# Shaping a nanobody against a TrkA C-terminal domain

The surface this nanobody covers is mostly helical, with adjoining loops and a little strand, and it mixes charged and hydrophobic side chains. It belongs to a TrkA C-terminal domain-containing protein from Gammaproteobacteria.

Target sequence: VTEEVVVKNHNAVGKRLAQLKLTDHGCFLTRVIRSQMEMPIDDNVVLNKGDVLQGSGDARRVKSIADRIGFISIHL

Starting nanobody: QVQLVESGGGLVQPGGSLRLSCAASGFTIEDFSMGWYRQAPGKQRELVARFLDFFPPDYADSVKGRFTISGDNAKNTVYLQMNSLKPEDTAVYYCNALQSLTFPGKERTSYWGQGTQVTVSS

A model of the two together, with the target as the first chain:
């Protein structure tokens, strides 16, 4: 699945993208949106509250990371 | 300067418990995917458990329900609690650190400890 996750949780704000260990768990980050603009992605990008991470992977794994770092954005 | 030091192994009777520790230095465990592997004589090294901060831990089927992996970032240490030990769990247990990267395609640094012996015997 592909989901957009809004970074909200204290345990995720301030972490670097690499520290989420997405690739190790079969999740692939495709976009990072900050202040309505797409950001360049690298291992050292530090997560801010309100950042939107767009990623894809197995539905269970995507839900697990989403629940741990924030919430899935509900776009219709 | 990188070092992984395992401890907590030993001889234990079937049904017993042991807690393995892996103290890391030279890097922060938050930047690595930490895991425990084991190797019995004449067998290939196999994954036992992988600590996954933002994901549920991965366990080998043979240890699910009996082993628990955990991490303490403040102590830069990963643990393996082993309960209900069986003779089949006898092996050298190795701590492994695999560098976490946002994208695949770059070479990932991997470190191994020297191992700690666990022997389960009557």
């Amino acid at each position: 699945v592909t989901e957009e996750v809004v970074v909200k949780n204290h345990n995720a704000v301030g972490k670097r993208l690499a520290q989420l260990k997405l690739t190790d768990h079969g999740c692939f980050l495709t976009r990072v949106i900050r202040s309505q603009m797409e950001m360049p992605i690298d291992d050292n990008v530090v997560l801010n509250k309100g950042d939107v991470l767009q990623g894809s992977g197995d539905a269970r794994r995507v839900k697990s990371i989403a629940d741990r770092i924030g919430f899935i954005s509900i776009h219709l | 300067q990188v070092q992984l030091v395992e401890s907590g192994g030993g001889l234990v009777q079937p049904g017993g418990s042991l807690r393995l520790s892996c103290a890391a230095s030279g890097f922060t465990i938050e930047d690595f995917s930490m895991g425990w592997y084991r190797q019995a004589p004449g067998k290939q090294r196999e994954l036992v458990a992988r600590f996954l901060d933002f994901f549920p831990p991965d366990y080998a089927d043979s240890v699910k329900g009996r082993f628990t992996i955990s991490g303490d970032n403040a102590k830069n240490t990963v643990y393996l609690q082993m309960n209900s030990l069986k003779p089949e769990d006898t092996a050298v247990y190795y701590c492994n650190a695999l560098q976490s990267l946002t994208f695949p395609g770059k070479e990932r640094t991997s470190y191994w400890g020297q191992g700690t012996q666990v022997t389960v015997s009557s």

Every structure and binding effect here is computed, and however plausible, none has been measured. Residues are numbered sequentially along each chain, without an antibody numbering scheme. Each step makes one or two replacements in the best design so far, beginning with a nanobody that has no reliable pose on the target.

## Step 1: S100N

When S100N is introduced into CDR3, the predicted complex is weaker. Asparagine is a larger polar residue than serine, but neither version docks convincingly, so contacts cannot explain the difference. S100 stays.

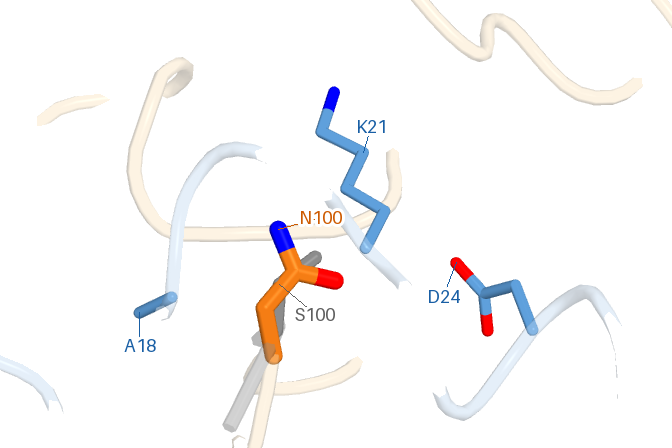
S100N beside target A18, K21 and D24, with the old side chain gray, the new one orange and target residues blue. Here and below, any dashes link polar atoms that lie close in one sampled model; only those that persist from model to model count as bonds in the text.

## Step 2: L52N + F55S

With the starting design as the baseline, L52N + F55S lowers predicted affinity. Two hydrophobic CDR2 side chains become polar, which may remove useful packing surface. There is still no dependable pose to check that against, and the pair is dropped.

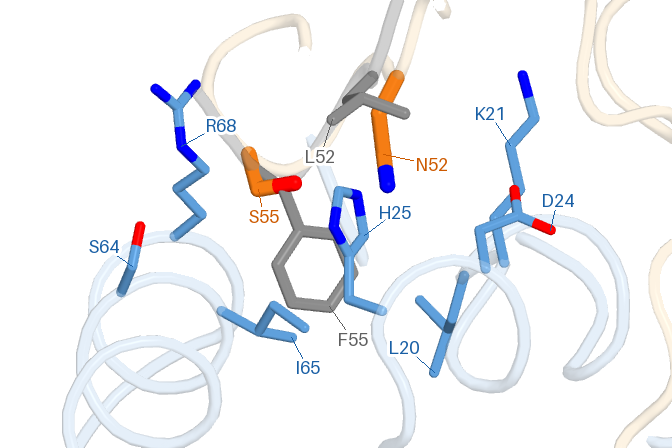
L52N + F55S near target K21, D24, H25 and I65.

## Step 3: T102V

Swapped into CDR3, T102V boosts predicted binding, and a credible pose appears. V102 packs against target L17, A18 and D43, while its backbone hydrogen-bonds to T23 and D43. Valine has threonine's shape with a methyl in place of the hydroxyl, which probably suits the nonpolar L17 and A18. The replacement is kept.

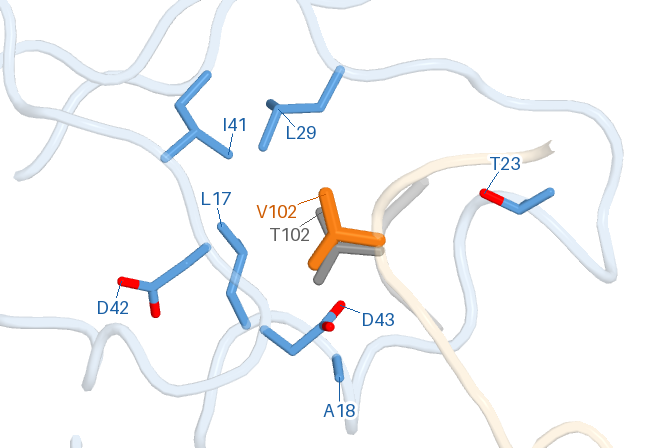
T102V among target L17, A18, T23 and D43.

## Step 4: F55R

If F55R is made, the binder is expected to bind far worse. In CDR2, F55 rests against target L22, H25, C27 and I65, but with arginine the pose becomes uncertain. A positive charge is probably hard to accommodate on this largely nonpolar patch. F55 stays.

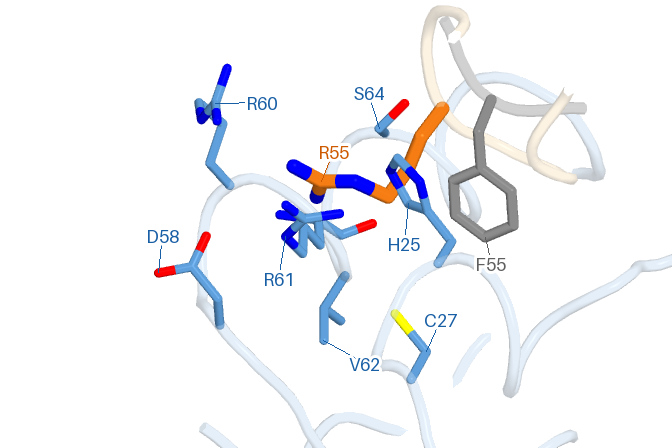
F55R, overlaid on the earlier design's pose, near target H25, C27 and R61.

## Step 5: F55L

When F55L is introduced, the modelled complex is about as tight as before. Leucine keeps target H25 and I65 but loses L22 and C27, while the binder's F54 picks up target R68. The position seems to need hydrophobic character more than an aromatic ring. With no clear gain, F55 remains.

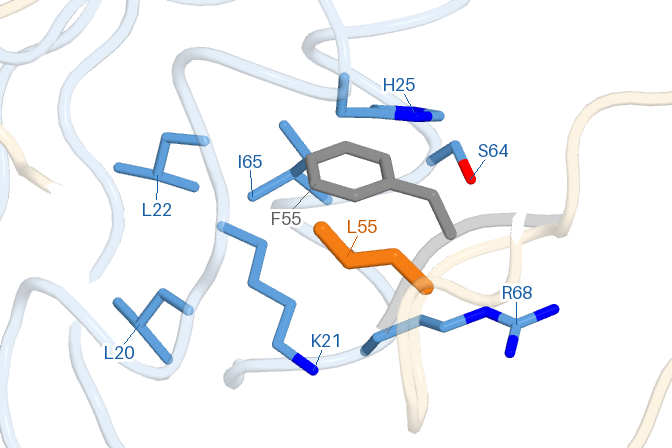
F55L with target L22, H25, I65 and R68.

## Step 6: L101T

Relative to the best design so far, L101T raises predicted affinity. In CDR3, leucine merely packed against target D43, whereas threonine hydrogen-bonds to it and adds a backbone bond to T23. A hydroxyl is a natural partner for a carboxylate, which may outweigh losses elsewhere, including hydrogen bonds from the binder's D53 to target R68 and from S100 to target D24. T101 is carried forward.

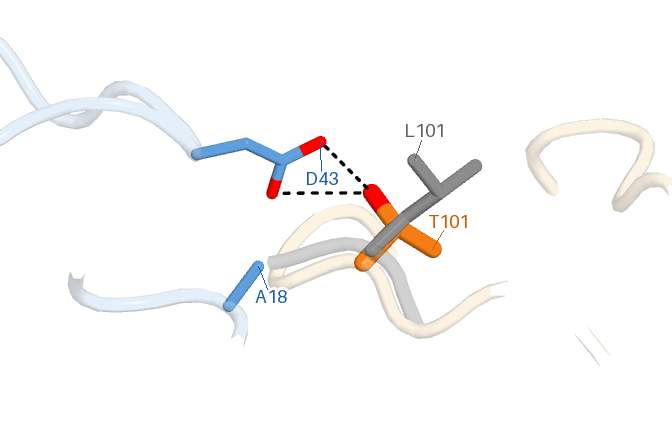
L101T beside target A18 and D43.

## Step 7: L98E

Swapped into CDR3, L98E leaves predicted binding essentially unchanged. Leucine only grazes target D24, and glutamate finds no lasting partner. Nearby, the binder's S100 trades packing on target A18 for a hydrogen bond to D24. Position 98 appears peripheral, and L98 stays.

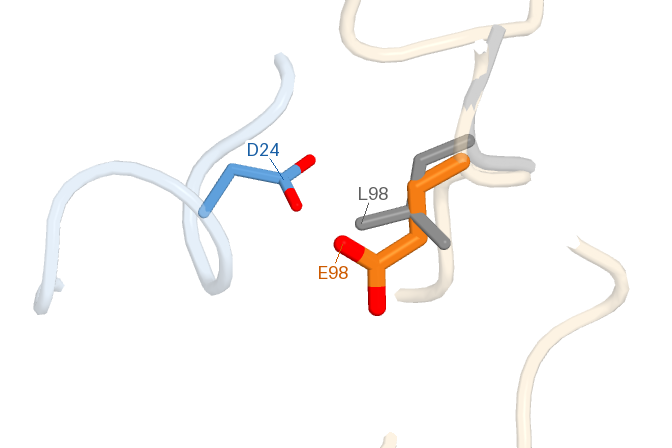
L98E near target D24.

## Step 8: F54I + F55L

If F54I + F55L is made in CDR2, the binder is predicted to bind better. F54 lay against target N11, K15, L20 and R68; the smaller I54 touches N11 and A12 and keeps the backbone bond to R68. L55 retains target L22, H25 and I65, exchanging S64 for R68.

The binder's S33 and L52 also gain packing on target D24, and P56 on H25, so slimmer side chains may let the loops settle closer. F55L alone was neutral in an earlier background, but F54I is never tested alone. Both are kept.

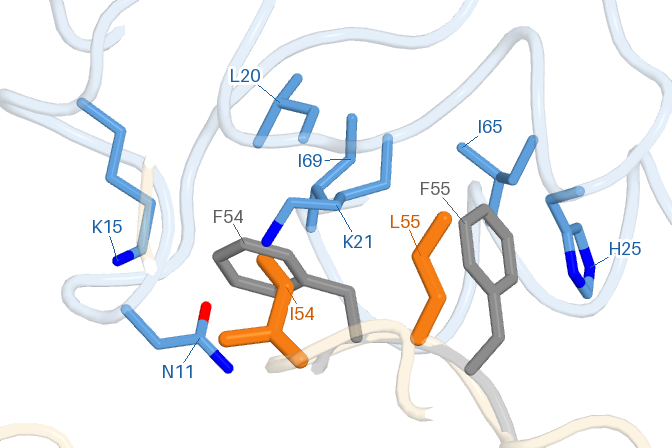
F54I + F55L with target N11, K15, H25 and I65.

## Step 9: L52V + P104G

When L52V + P104G is introduced, the predicted complex is much weaker. The shorter V52 still meets target K21 and H25 but no longer reaches D24. In CDR3, P104 packed against target F28, which glycine hardly brushes, and the binder's E30 loses its backbone bond to target K21. Reduced packing, a floppier loop or both could be responsible. Neither replacement is kept.

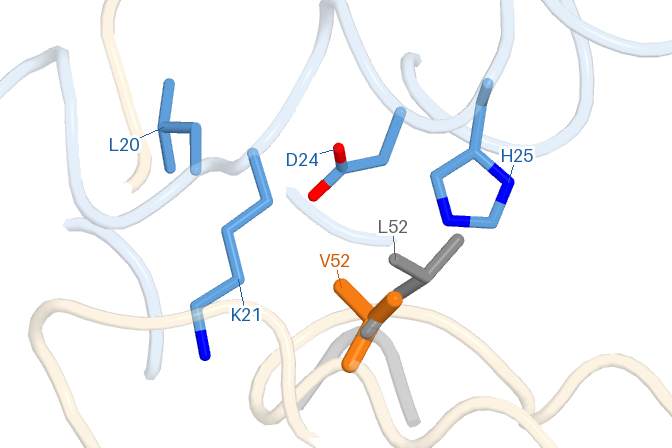
L52V with target K21, D24 and H25.

## Step 10: L52F + F103I

Against the best design so far, L52F + F103I raises predicted affinity. F52 covers the same target residues as leucine, K21, D24 and H25, and the binder's P56 gains a backbone bond to H25. In CDR3, I103 keeps only target D43, where phenylalanine also touched I41 and D42. A flat ring at 52 may fit its neighbours better, though the two effects cannot be separated. Both go forward.

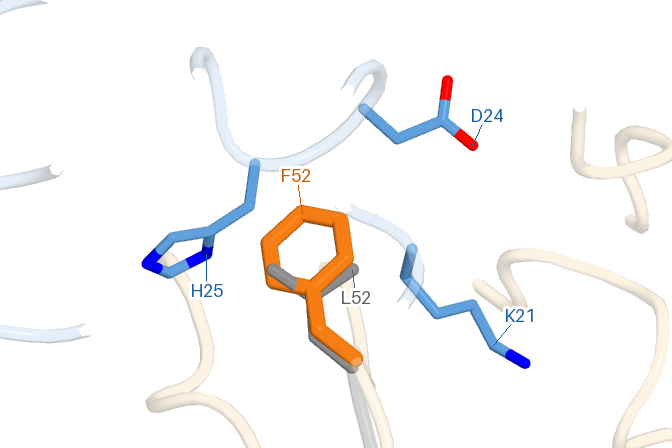
L52F against target K21, D24 and H25.

## Step 11: V102T

Swapped into the best design so far, V102T impairs predicted binding. Valine by now nestles against target L17, L29, I41 and D43. Threonine gains a hydrogen bond to D43, but of that packing it keeps only L17. Together with step 3, this suggests that filling the hydrophobic patch is worth more than an extra polar bond. V102 stays.

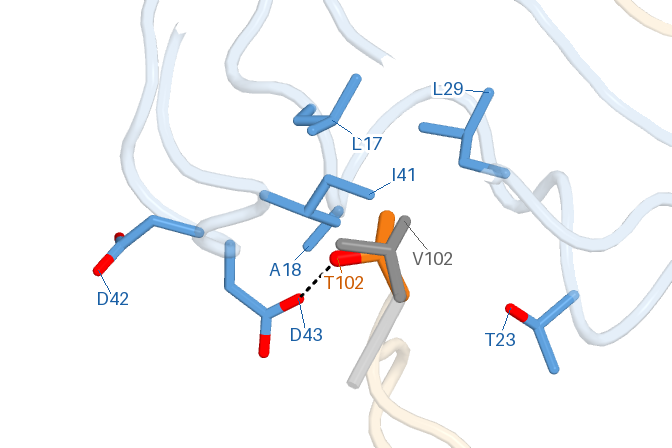
V102T among target L17, L29, I41 and D43.

## Step 12: T101S + I103P

If T101S + I103P is made, the binder is expected to bind far worse. T101 had bonded to target T23 and D43, and I103 had packed on D43; now no reliable pose emerges. Serine lacks threonine's methyl, and proline restricts the backbone, so either could unsettle CDR3 around V102. The pair is discarded.

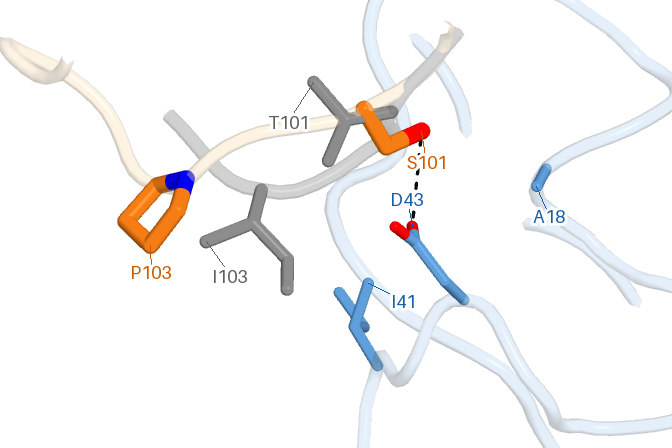
T101S + I103P near target A18, I41 and D43.

## Step 13: F52W

When F52W is introduced, the modelled complex is weaker. Tryptophan keeps the packing on target K21, D24 and H25 and even hydrogen-bonds to H25. However, the binder's F32 loses its backbone bond to target K21, and P56 loses both its bond and its packing with H25. The larger ring probably pushes these neighbours away. F52 stays.

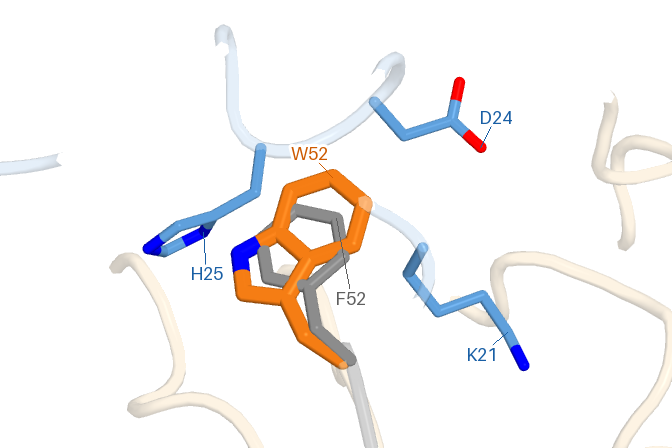
F52W with target K21, D24 and H25.

## Step 14: S33T + S100A

With the best design so far as the baseline, S33T + S100A raises predicted affinity. In CDR1, T33 preserves serine's hydrogen bond and packing with target D24. In CDR3, A100 keeps target A18 and adds K21, while the binder's R50 gains a bond to the backbone of target D24. Both replacements are a little more hydrophobic, which may improve the fit, and they are adopted together.

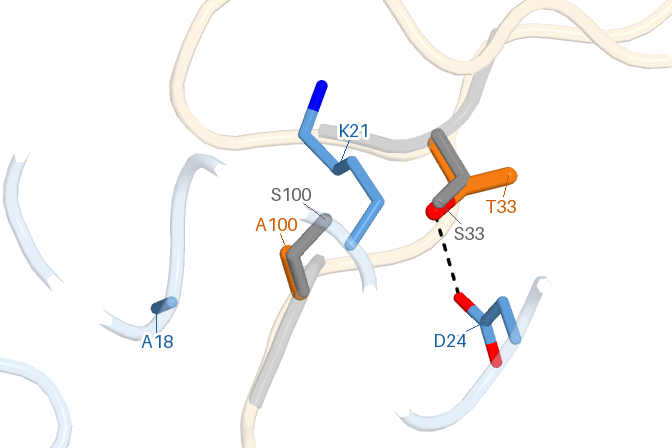
S33T + S100A with target A18, K21 and D24.

## Step 15: E30Q

Swapped into CDR1, E30Q does not appreciably alter predicted binding. E30 bonds to target K21 through its backbone, whereas glutamine makes only glancing contact with K15, Q19 and K21. Neither that bond nor the charge seems decisive, and E30 remains.

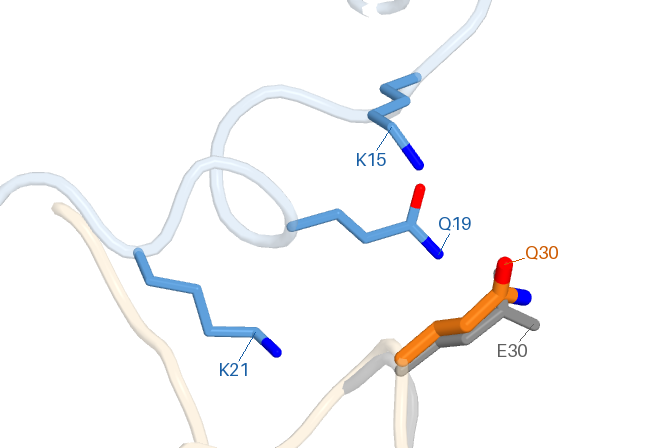
E30Q near target K15, Q19 and K21.

## Step 16: P56A

If P56A is made in CDR2, the binder is predicted to bind about equally well. Alanine gives up proline's packing on target R68 but keeps the backbone bond to H25, so the ring appears to add little. P56 is retained.

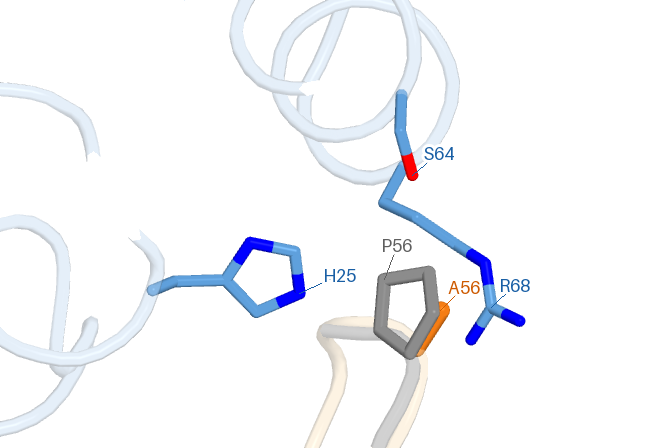
P56A with target H25, S64 and R68.

## What this target wants from a binder

The best design overall comes from step 14 and carries S33T + L52F + F54I + F55L + S100A + L101T + T102V + F103I. It has a well-defined modelled interface and is predicted to bind far better than the starting nanobody.

Final nanobody: QVQLVESGGGLVQPGGSLRLSCAASGFTIEDFTMGWYRQAPGKQRELVARFFDILPPDYADSVKGRFTISGDNAKNTVYLQMNSLKPEDTAVYYCNALQATVIPGKERTSYWGQGTQVTVSS

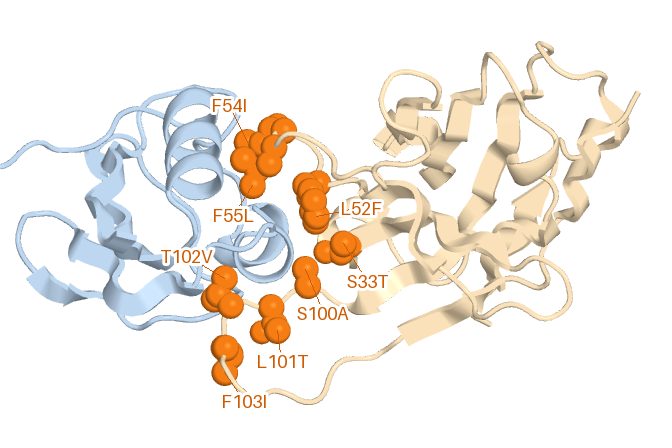
The final complex, with the target pale blue, the binder pale orange and side chains that differ from the start as orange spheres.

In CDR3, the predictions favor a compact hydrophobic residue at 102, facing target L17, L29 and I41, next to a threonine at 101 that bonds to target D43. These two have the clearest support from single replacements. A100 and I103 flank them, each having arrived as part of a pair.

In CDR2, the predictions favor phenylalanine at 52 against target K21, D24 and H25, and the hydrophobic pair I54 and L55, which spans target N11 and A12 across to H25 and I65. In CDR1, T33 supplies a hydroxyl to target D24.

Complementary charges surround this core, although no step tests them. The binder's D31, D53 and D58 form salt bridges with target R16, K21 and R61 respectively, and its K106 and R108 pair with target D43 and D24. Binder positions 30, 56 and 98 tolerate the replacements tried.

The predictions disfavor arginine at 55, threonine at 102 and tryptophan at 52, as well as the combinations L52V + P104G and T101S + I103P. At both 52 and 102, an added hydrogen bond fails to make up for the contacts lost around it.